# Editing an antibody against a DUF2922 protein

A lysine on one strand of the target offers a binder two things: a positive charge and a long hydrocarbon stem. Around it lies a largely uncharged site, built from strands, loops and a helix rich in threonine and alanine. The target is a DUF2922 domain-containing protein from Eubacteriales, possibly just one domain of it, and the binder is an antibody Fv.

Target sequence: MAEITKKNLVLTFGTGAGKEVKITIAKPKEGLTSGEISSAMTTIIAANALGEDSLVATKVSAKYVVQQTEAITLA

Starting antibody: VH: QVQLQESGPGLVKPSETLSLTCAVSGYSISSGAFWGWIRQPPGKGLEWIGSIFFNGRTLYNPSLKSRVTISVDTSKNQFSLKLSSVTAADTAVYYCAGWDSFIGAFANWGQGTLVTVSS VL: QSVLTQPPSVSAAPGQKVTISCSGSSSKAESYRISWYQQLPGTAPKLLIYDNNKRLSGIPDRFSGSKSGTSATLGITGLQTGDEADYYCGTFDHNNNYVFGGGTKLEIK

Folding the sequences together gives this model.
Amino acid sequence: MAEITKKNLVLTFGTGAGKEVKITIAKPKEGLTSGEISSAMTTIIAANALGEDSLVATKVSAKYVVQQTEAITLA
Amino acid sequence: QVQLQESGPGLVKPSETLSLTCAVSGYSISSGAFWGWIRQPPGKGLEWIGSIFFNGRTLYNPSLKSRVTISVDTSKNQFSLKLSSVTAADTAVYYCAGWDSFIGAFANWGQGTLVTVSS
Amino acid sequence: QSVLTQPPSVSAAPGQKVTISCSGSSSKAESYRISWYQQLPGTAPKLLIYDNNKRLSGIPDRFSGSKSGTSATLGITGLQTGDEADYYCGTFDHNNNYVFGGGTKLEIK
């Protein structure tokens, strides 16, 4: 059986000048909707919390990155 | 559909303060990342004045920064421009515009309002 | 503050095609994500193209965008008299200032 051992939410933003910035959120809340994730990204943009040399201005992508372990039963 | 509408006096005397308000409808101002003011002198090109985030953070064109104040009132779903110490060079059509963070551009524009600076 | 340079005017006959250039002045412009705005006479600017080459929903496919290095191009094919307008490129520069090009007047003759 596969067991999830790690699940991260990876948010990718664009700067005003066209570069990409990623933020990884460990242990994301379960059941987040795309609307809730989009709203969180808007708040991050407004707060300028990423501290980059250029304005973070666009939402490029959001994805879960999942690590799983599957045990194989030996006879 | 997002709609923006500028309002304010169309005539301002030299040395006084130009004051405009942009009313946003069809969309909550706090759902967008930031909102901008752009102007265009008659027969000339577009000039970005500045932008404001829904939390009050501002970005201003350096050439205008000393005279510009942009503010937001989320309860009224409005944002505003004040430009102090105006001269005839500030005569222009003033546009408000909304930034779309998925698109990465000013995707929504008001119709514009002409402000004339004249004694 | 970066400069985006556009030709002052271009002209063509109905049914032909034109291109409008938008050139950044420094190598930092290679990363810029260029947008194109159309301003019909007496109206507000309207977004056509974003992220260098993506067409806004509802814009006809005869409008296209491309970018190579520090230079972006708006292409318009099948020209119609209603395309007569001013066209502006725009982007945030590396100093967090929004910059418009000087604008290009398209005349349909």

All structures and binding outcomes here come from computation, with no experimental measurement behind them. Antibody residues carry H: for the heavy chain or L: for the light chain, numbered sequentially along each, and unprefixed residues belong to the target.

In the starting model, CDR-H1 and CDR-H2 meet the helix around Ile45 and Ala46, while CDR-H3 lies along the strand bearing Ala57 and that lysine, Lys59. The light chain covers Gly16 to Gly18 and the loop around Leu55. Each mutant is made from and compared with the baseline, the best design so far.

## 1. H:Phe34→Tyr, H:Ser101→Asn and L:Phe92→Gln

Together these edits give a large predicted loss. In the baseline, H:Phe34 of CDR-H1 grazes Ala57, H:Ser101 of CDR-H3 pairs backbone to backbone with Lys59, and L:Phe92 of CDR-L3 rests against Gly16 and Leu55. The mutant cannot be placed reliably on the target, so its contacts are unknown and no single edit can be blamed.

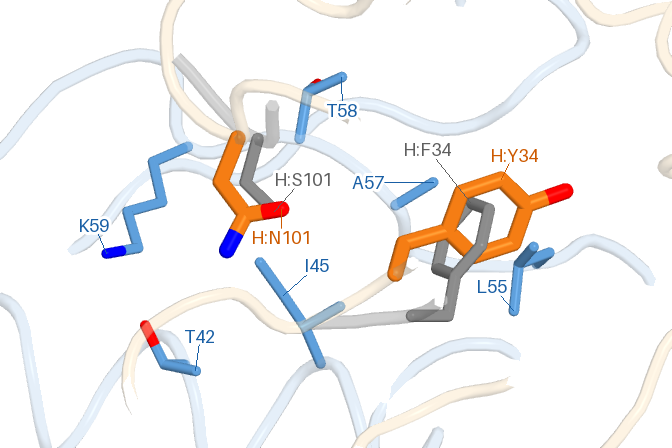
H:Ser101→Asn and H:Phe34→Tyr near Ile45, Ala57 and Lys59, with old side chains gray, new ones orange and target residues blue. The close-ups each come from a single predicted structure, whose polar contacts are dashed; the text counts only contacts that most of the models share.

## 2. L:Phe92→Arg

Predicted binding is much weaker, and again the model finds no dependable arrangement of the complex. The lost ring covered Gly16 and Leu55, neither of which can compensate a charge. Arginine probably pays to shed its water there while fitting the surface less well.

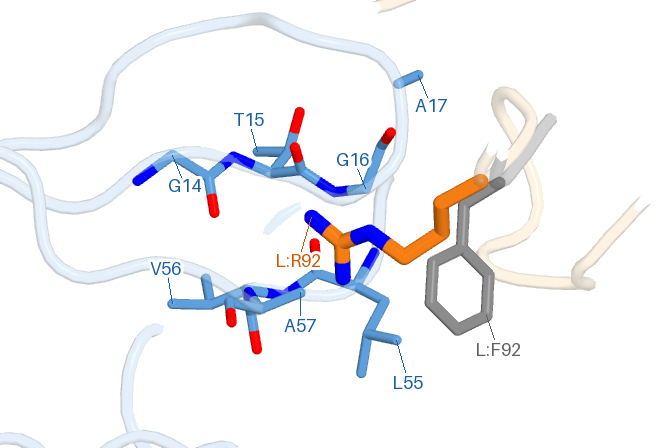
L:Phe92→Arg near Gly16 and Leu55, with the mutant laid onto the baseline's pose.

## 3. H:Phe53→Thr and H:Arg57→Pro

This CDR-H2 pair is computed to be unfavorable. H:Phe53 spanned Ile45, Ala46 and Leu55, whereas threonine reaches only Ala46, hydrogen bonding to its backbone. Proline gives up the arginine's contact with Asn48 and just brushes Ala46. H:Asn55 also loses its bond to the Ala46 backbone, and closer contact between H:Phe34 and Ala57 evidently does not compensate.

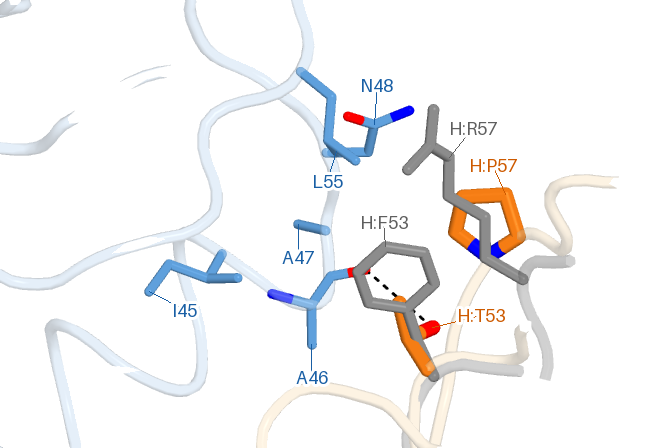
H:Arg57→Pro and H:Phe53→Thr beside Ile45, Ala46, Asn48 and Leu55.

## 4. H:Phe54→Arg and H:Trp99→Ile

Predicted affinity decreases sharply, and the mutant's position on the target is uncertain. H:Phe54 of CDR-H2 lay across Thr42, Thr43 and Ala46. H:Trp99 of CDR-H3 both touched Ala57 and hydrogen bonded to its backbone. Isoleucine has no side-chain donor, and arginine brings charge to a neutral helix face, so either edit could be responsible.

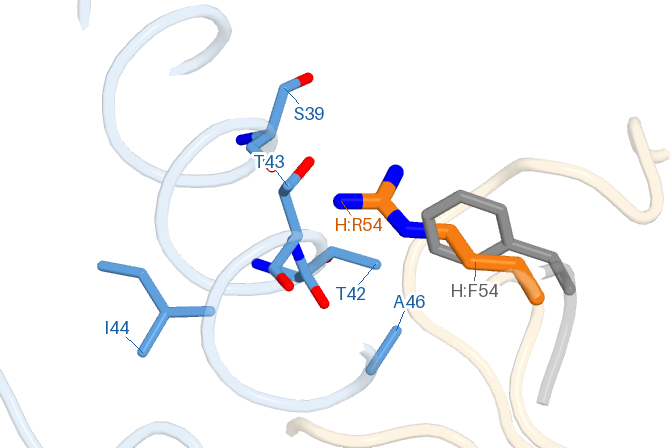
H:Phe54→Arg near Thr42, Thr43 and Ala46, with the mutant laid onto the baseline's pose.

## 5. H:Ser30→Thr and H:Ser101→Glu

The result is a predicted gain, and this mutant becomes the baseline. Glutamate keeps serine's backbone bond and contact with Lys59, then adds a salt bridge to that lysine, a hydrogen bond to Thr42, and packing against Thr42 and Ile45. In CDR-H1, H:Ser30 only skimmed Thr42 and threonine makes no lasting contact, while H:Phe54 slips off Thr43. The contacts point to glutamate as the likelier cause, although the edits arrive together.

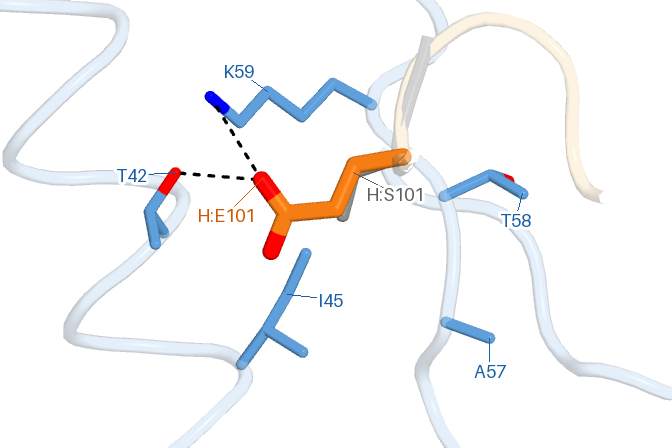
H:Ser101→Glu among Thr42, Ile45 and Lys59.

## 6. H:Glu101→Gly

Predicted binding is weaker. Glycine preserves the backbone hydrogen bond with Lys59 but loses the salt bridge and everything involving Thr42 and Ile45. Because the edit stands alone, it shows that glutamate contributes beyond the backbone pairing, probably by bridging helix and strand.

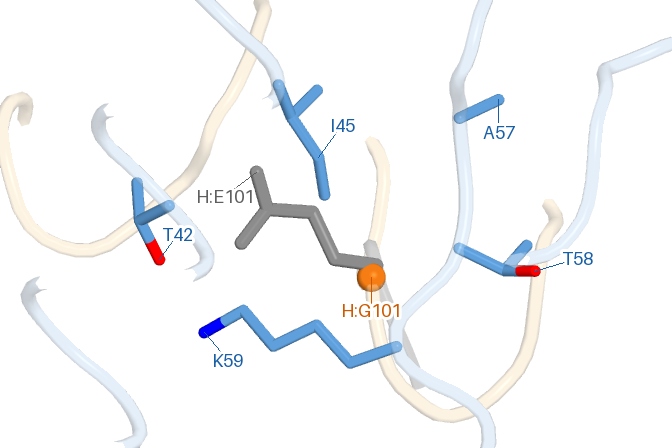
H:Glu101→Gly beside Thr42, Ile45 and Lys59.

## 7. H:Phe34→Gly, H:Phe53→His and L:Ser31→Thr

The combination is computed to be strongly unfavorable. Glycine loses the faint touch of H:Phe34 on Ala57, histidine keeps Ala46 but lets go of Ile45 and Leu55, and L:Phe92 also leaves Leu55. In CDR-L1, threonine retains serine's hydrogen bond to the Ala17 backbone. Suspicion therefore falls on the heavy-chain edits, which thin the nonpolar cover over the site.

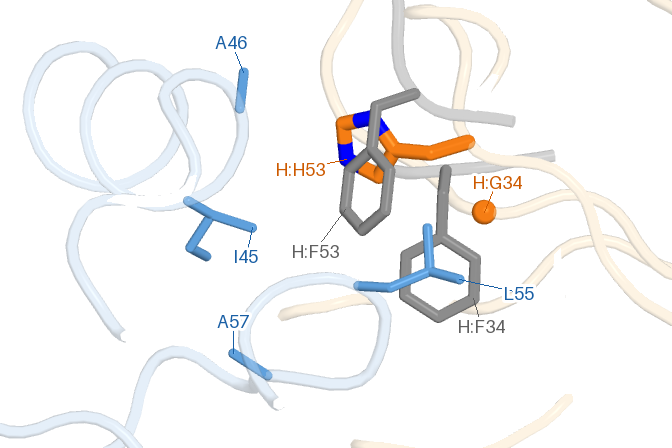
H:Phe53→His and H:Phe34→Gly near Ile45, Ala46, Leu55 and Ala57.

## 8. H:Phe53→Pro

Predicted affinity increases, so proline joins the baseline. It touches only Ala46, giving up Ile45 and Leu55, but its neighbors rearrange. H:Ala33 reaches Ala46, H:Phe34 meets Ile45, and H:Arg57 trades packing against Asn48 for a backbone hydrogen bond with it. H:Asn55 disengages from Ala46. These exchanges do not clearly explain the gain, though proline may favor a loop shape that lets CDR-H1 settle against the helix.

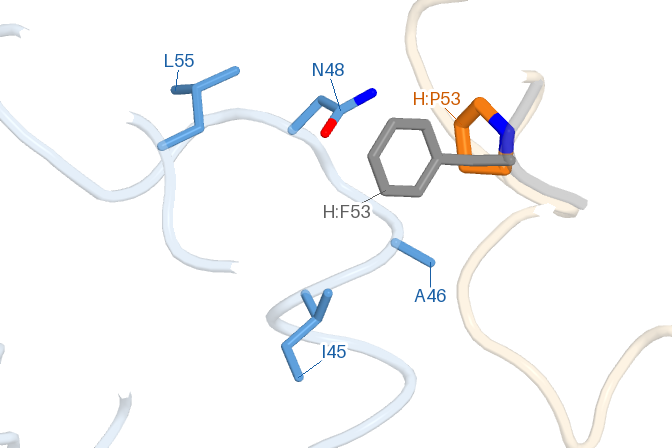
H:Phe53→Pro near Ile45, Ala46, Asn48 and Leu55.

## 9. H:Phe34→Asp and H:Pro53→Thr

A large predicted loss follows, with no trustworthy model of the complex. The baseline had H:Phe34 against Ile45 and H:Pro53 against Ala46. Aspartate would put a charge beside a hydrocarbon side chain, and threonine removes proline's backbone constraint. Their effects cannot be separated here.

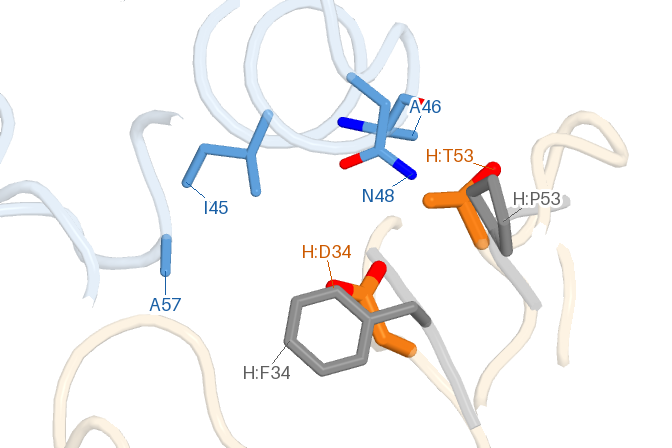
H:Phe34→Asp and H:Pro53→Thr near Ile45 and Ala46, with the mutant laid onto the baseline's pose.

## 10. H:Pro53→Phe, H:Phe106→Tyr and L:Asn96→Asp

Predicted binding is stronger, and all three edits pass into the baseline. The restored H:Phe53 adds Leu55 to its Ala46 contact. In CDR-L3, aspartate keeps asparagine's packing and hydrogen bond at Leu55, drops a bond to the Asp53 backbone, and gains contact with Ser54. Neither residue at H:106, in CDR-H3, steadily touches the target.

Elsewhere, H:Asn55 bonds to the Ala46 backbone again, H:Arg57 moves its bond from Asn48 to the Ile45 backbone, and L:Phe92 regains Leu55. H:Ala33 leaves Ala46 and H:Phe34 leaves Ile45. Fuller enclosure of Leu55 may help, but the credit belongs to the set.

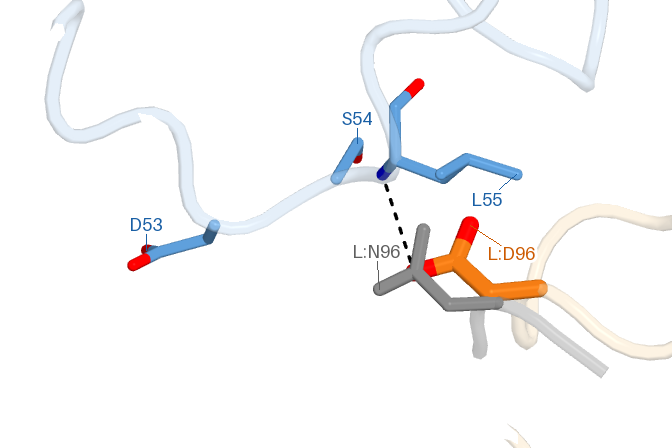
L:Asn96→Asp beside Asp53, Ser54 and Leu55.

## 11. L:Asp96→Glu

Lengthening the side chain is computed to be unfavorable. Glutamate still touches Leu55 but loses Ser54 and the bond to the Leu55 backbone. H:Phe34 replaces H:Phe53 against Leu55, and L:Arg33 loses its hydrogen bond to the Gly18 backbone. Since the charge is unchanged, the extra methylene probably spoils the fit against this loop.

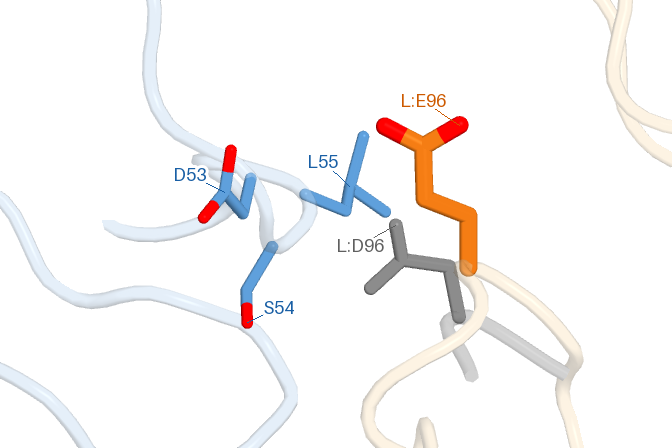
L:Asp96→Glu beside Asp53, Ser54 and Leu55.

## 12. H:Phe102→Trp

Predicted affinity is essentially unchanged, and the baseline keeps phenylalanine. Both rings lie against Lys59 from CDR-H3, and tryptophan extends to Val60 as well. There appears to be room for a larger aromatic, but an added contact need not bring an added benefit.

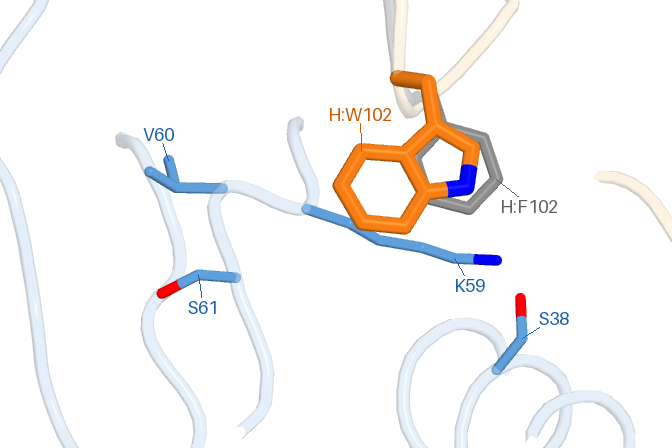
H:Phe102→Trp near Lys59 and Val60.

## 13. H:Phe34→Met and L:Asp96→Gly

Predicted binding is far weaker for this pair. Methionine fails to maintain the ring's contact with Ala57. Glycine hardly reaches Leu55, forfeiting aspartate's hydrogen bond and its contact with Ser54. H:Phe53 also leaves Leu55, and the bond from L:Arg33 to Gly18 disappears, suggesting that both chains loosen their hold.

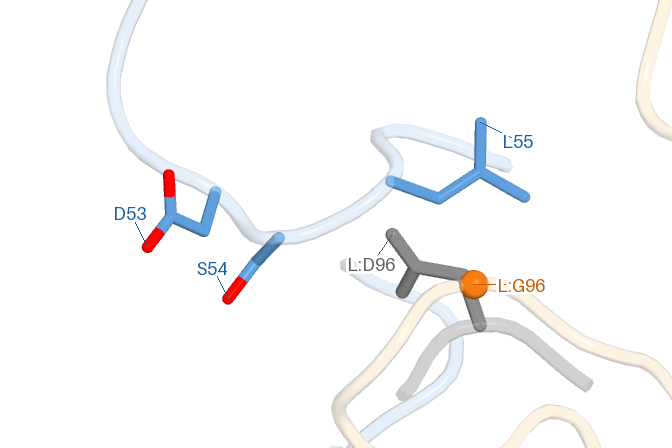
L:Asp96→Gly beside Ser54 and Leu55.

## 14. H:Phe54→Ile, H:Phe102→Tyr and L:Phe92→His

These edits produce a predicted loss. Isoleucine still touches Ala46, histidine still meets Gly16 and Leu55, and tyrosine keeps Lys59 while adding a hydrogen bond to Ser38. H:Ala33 even gains Ala46. The contacts do not account for the result, though burying a more polar ring against Leu55 is one possible cost.

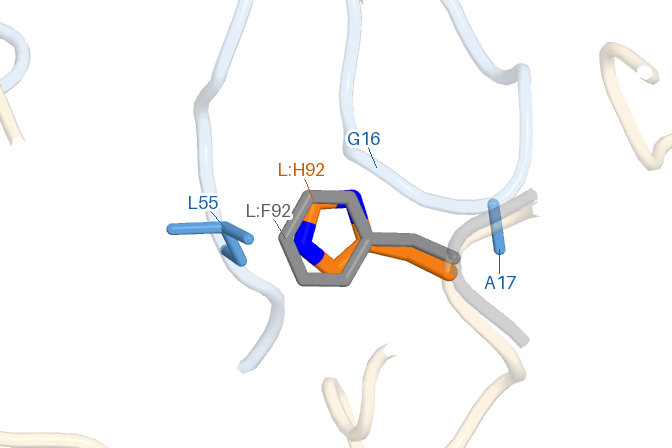
L:Phe92→His near Gly16, Ala17 and Leu55.

## 15. H:Glu101→Trp

Predicted affinity decreases steeply, and the model no longer settles on a binding position. Tryptophan cannot replace glutamate's salt bridge to Lys59, and its rigid rings may crowd the space beside Thr42 and Ile45. Glycine also lacks the charge yet was computed to cost less, which suggests that bulk adds a penalty.

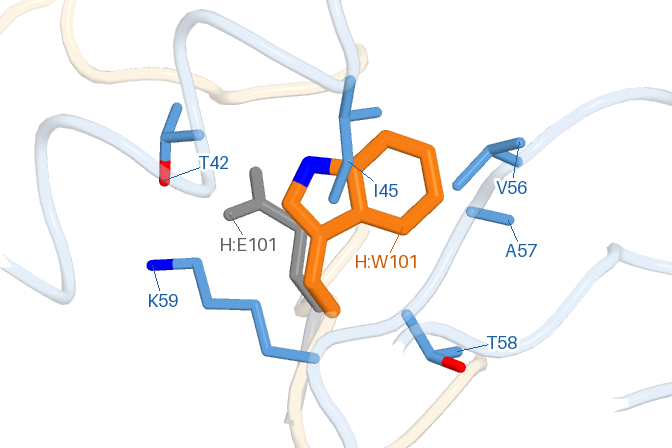
H:Glu101→Trp near Thr42, Ile45 and Lys59, with the mutant laid onto the baseline's pose.

## 16. L:Asp96→Ser

This edit is computed to be highly unfavorable. Serine keeps a hydrogen bond to the Leu55 backbone but no longer nestles against Ser54 or Leu55, so that bond alone is insufficient. Glutamate lost the bond yet fared less badly, which hints that charge or side-chain bulk matters too.

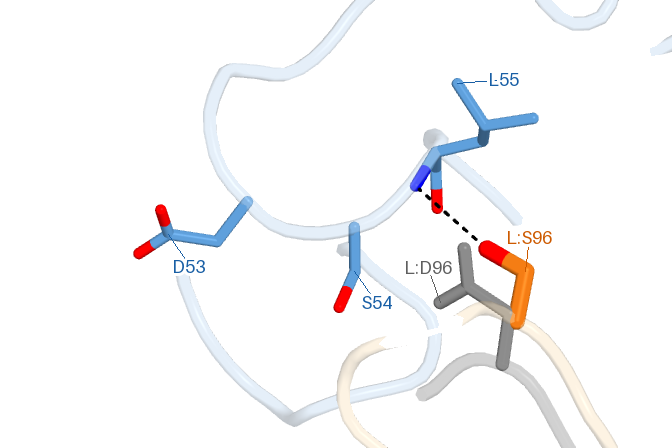
L:Asp96→Ser beside Ser54 and Leu55.

## 17. H:Phe34→His

The swap brings a large predicted loss. Histidine does not hold phenylalanine's contact with Ala57, and neighboring H:Ala33 comes away from Ile45. That is a heavy price for a modest change in contacts, so phenylalanine may also support the surrounding loops. Every mutant replacing it is computed to be much worse, and this one isolates the position.

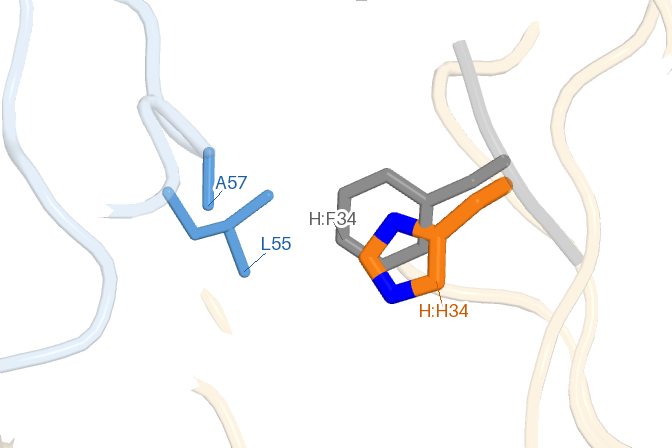
H:Phe34→His near Leu55 and Ala57.

## What the target asks of a binder

The best design is mutant 10, with a confidently modelled interface and much stronger predicted binding than the start. It carries H:Ser30→Thr, H:Ser101→Glu, H:Phe106→Tyr and L:Asn96→Asp, while H:53 has returned to phenylalanine.

Final antibody: VH: QVQLQESGPGLVKPSETLSLTCAVSGYSITSGAFWGWIRQPPGKGLEWIGSIFFNGRTLYNPSLKSRVTISVDTSKNQFSLKLSSVTAADTAVYYCAGWDEFIGAYANWGQGTLVTVSS VL: QSVLTQPPSVSAAPGQKVTISCSGSSSKAESYRISWYQQLPGTAPKLLIYDNNKRLSGIPDRFSGSKSGTSATLGITGLQTGDEADYYCGTFDHNDNYVFGGGTKLEIK

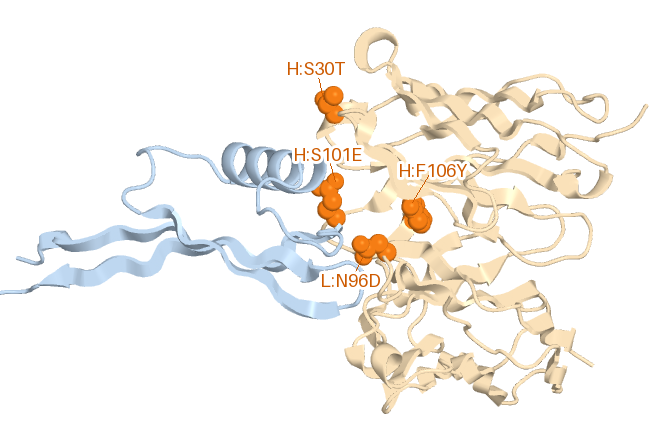
The whole final complex, with the target pale blue, the binder pale orange and side chains that differ from the start as orange spheres.

The predictions favor two well-placed acids. Glutamate at H:101 pairs with Lys59 while reaching Thr42 and Ile45, and the shorter aspartate at L:96 fits against Ser54 and Leu55. Between them, the models prefer nonpolar rings: phenylalanine at H:34 by Ala57, and at L:92 over Gly16 and Leu55.

There is more freedom at H:102, where phenylalanine or tryptophan can lie against Lys59, and at H:53, where phenylalanine and proline each serve in a different arrangement. H:Phe54 on the helix and H:Trp99, which bonds to the Ala57 backbone, seem worth keeping, although neither was edited alone. H:Asn55, H:Arg57, L:Ser31 and L:Arg33 supply further hydrogen bonds to the target's backbone.

The predictions argue against replacing H:Phe34, putting arginine at L:92, stripping or greatly enlarging the side chain at H:101, and lengthening or shortening the one at L:96. Thr at H:30 and Tyr at H:106 make no steady contact with the target, and their own value remains untested.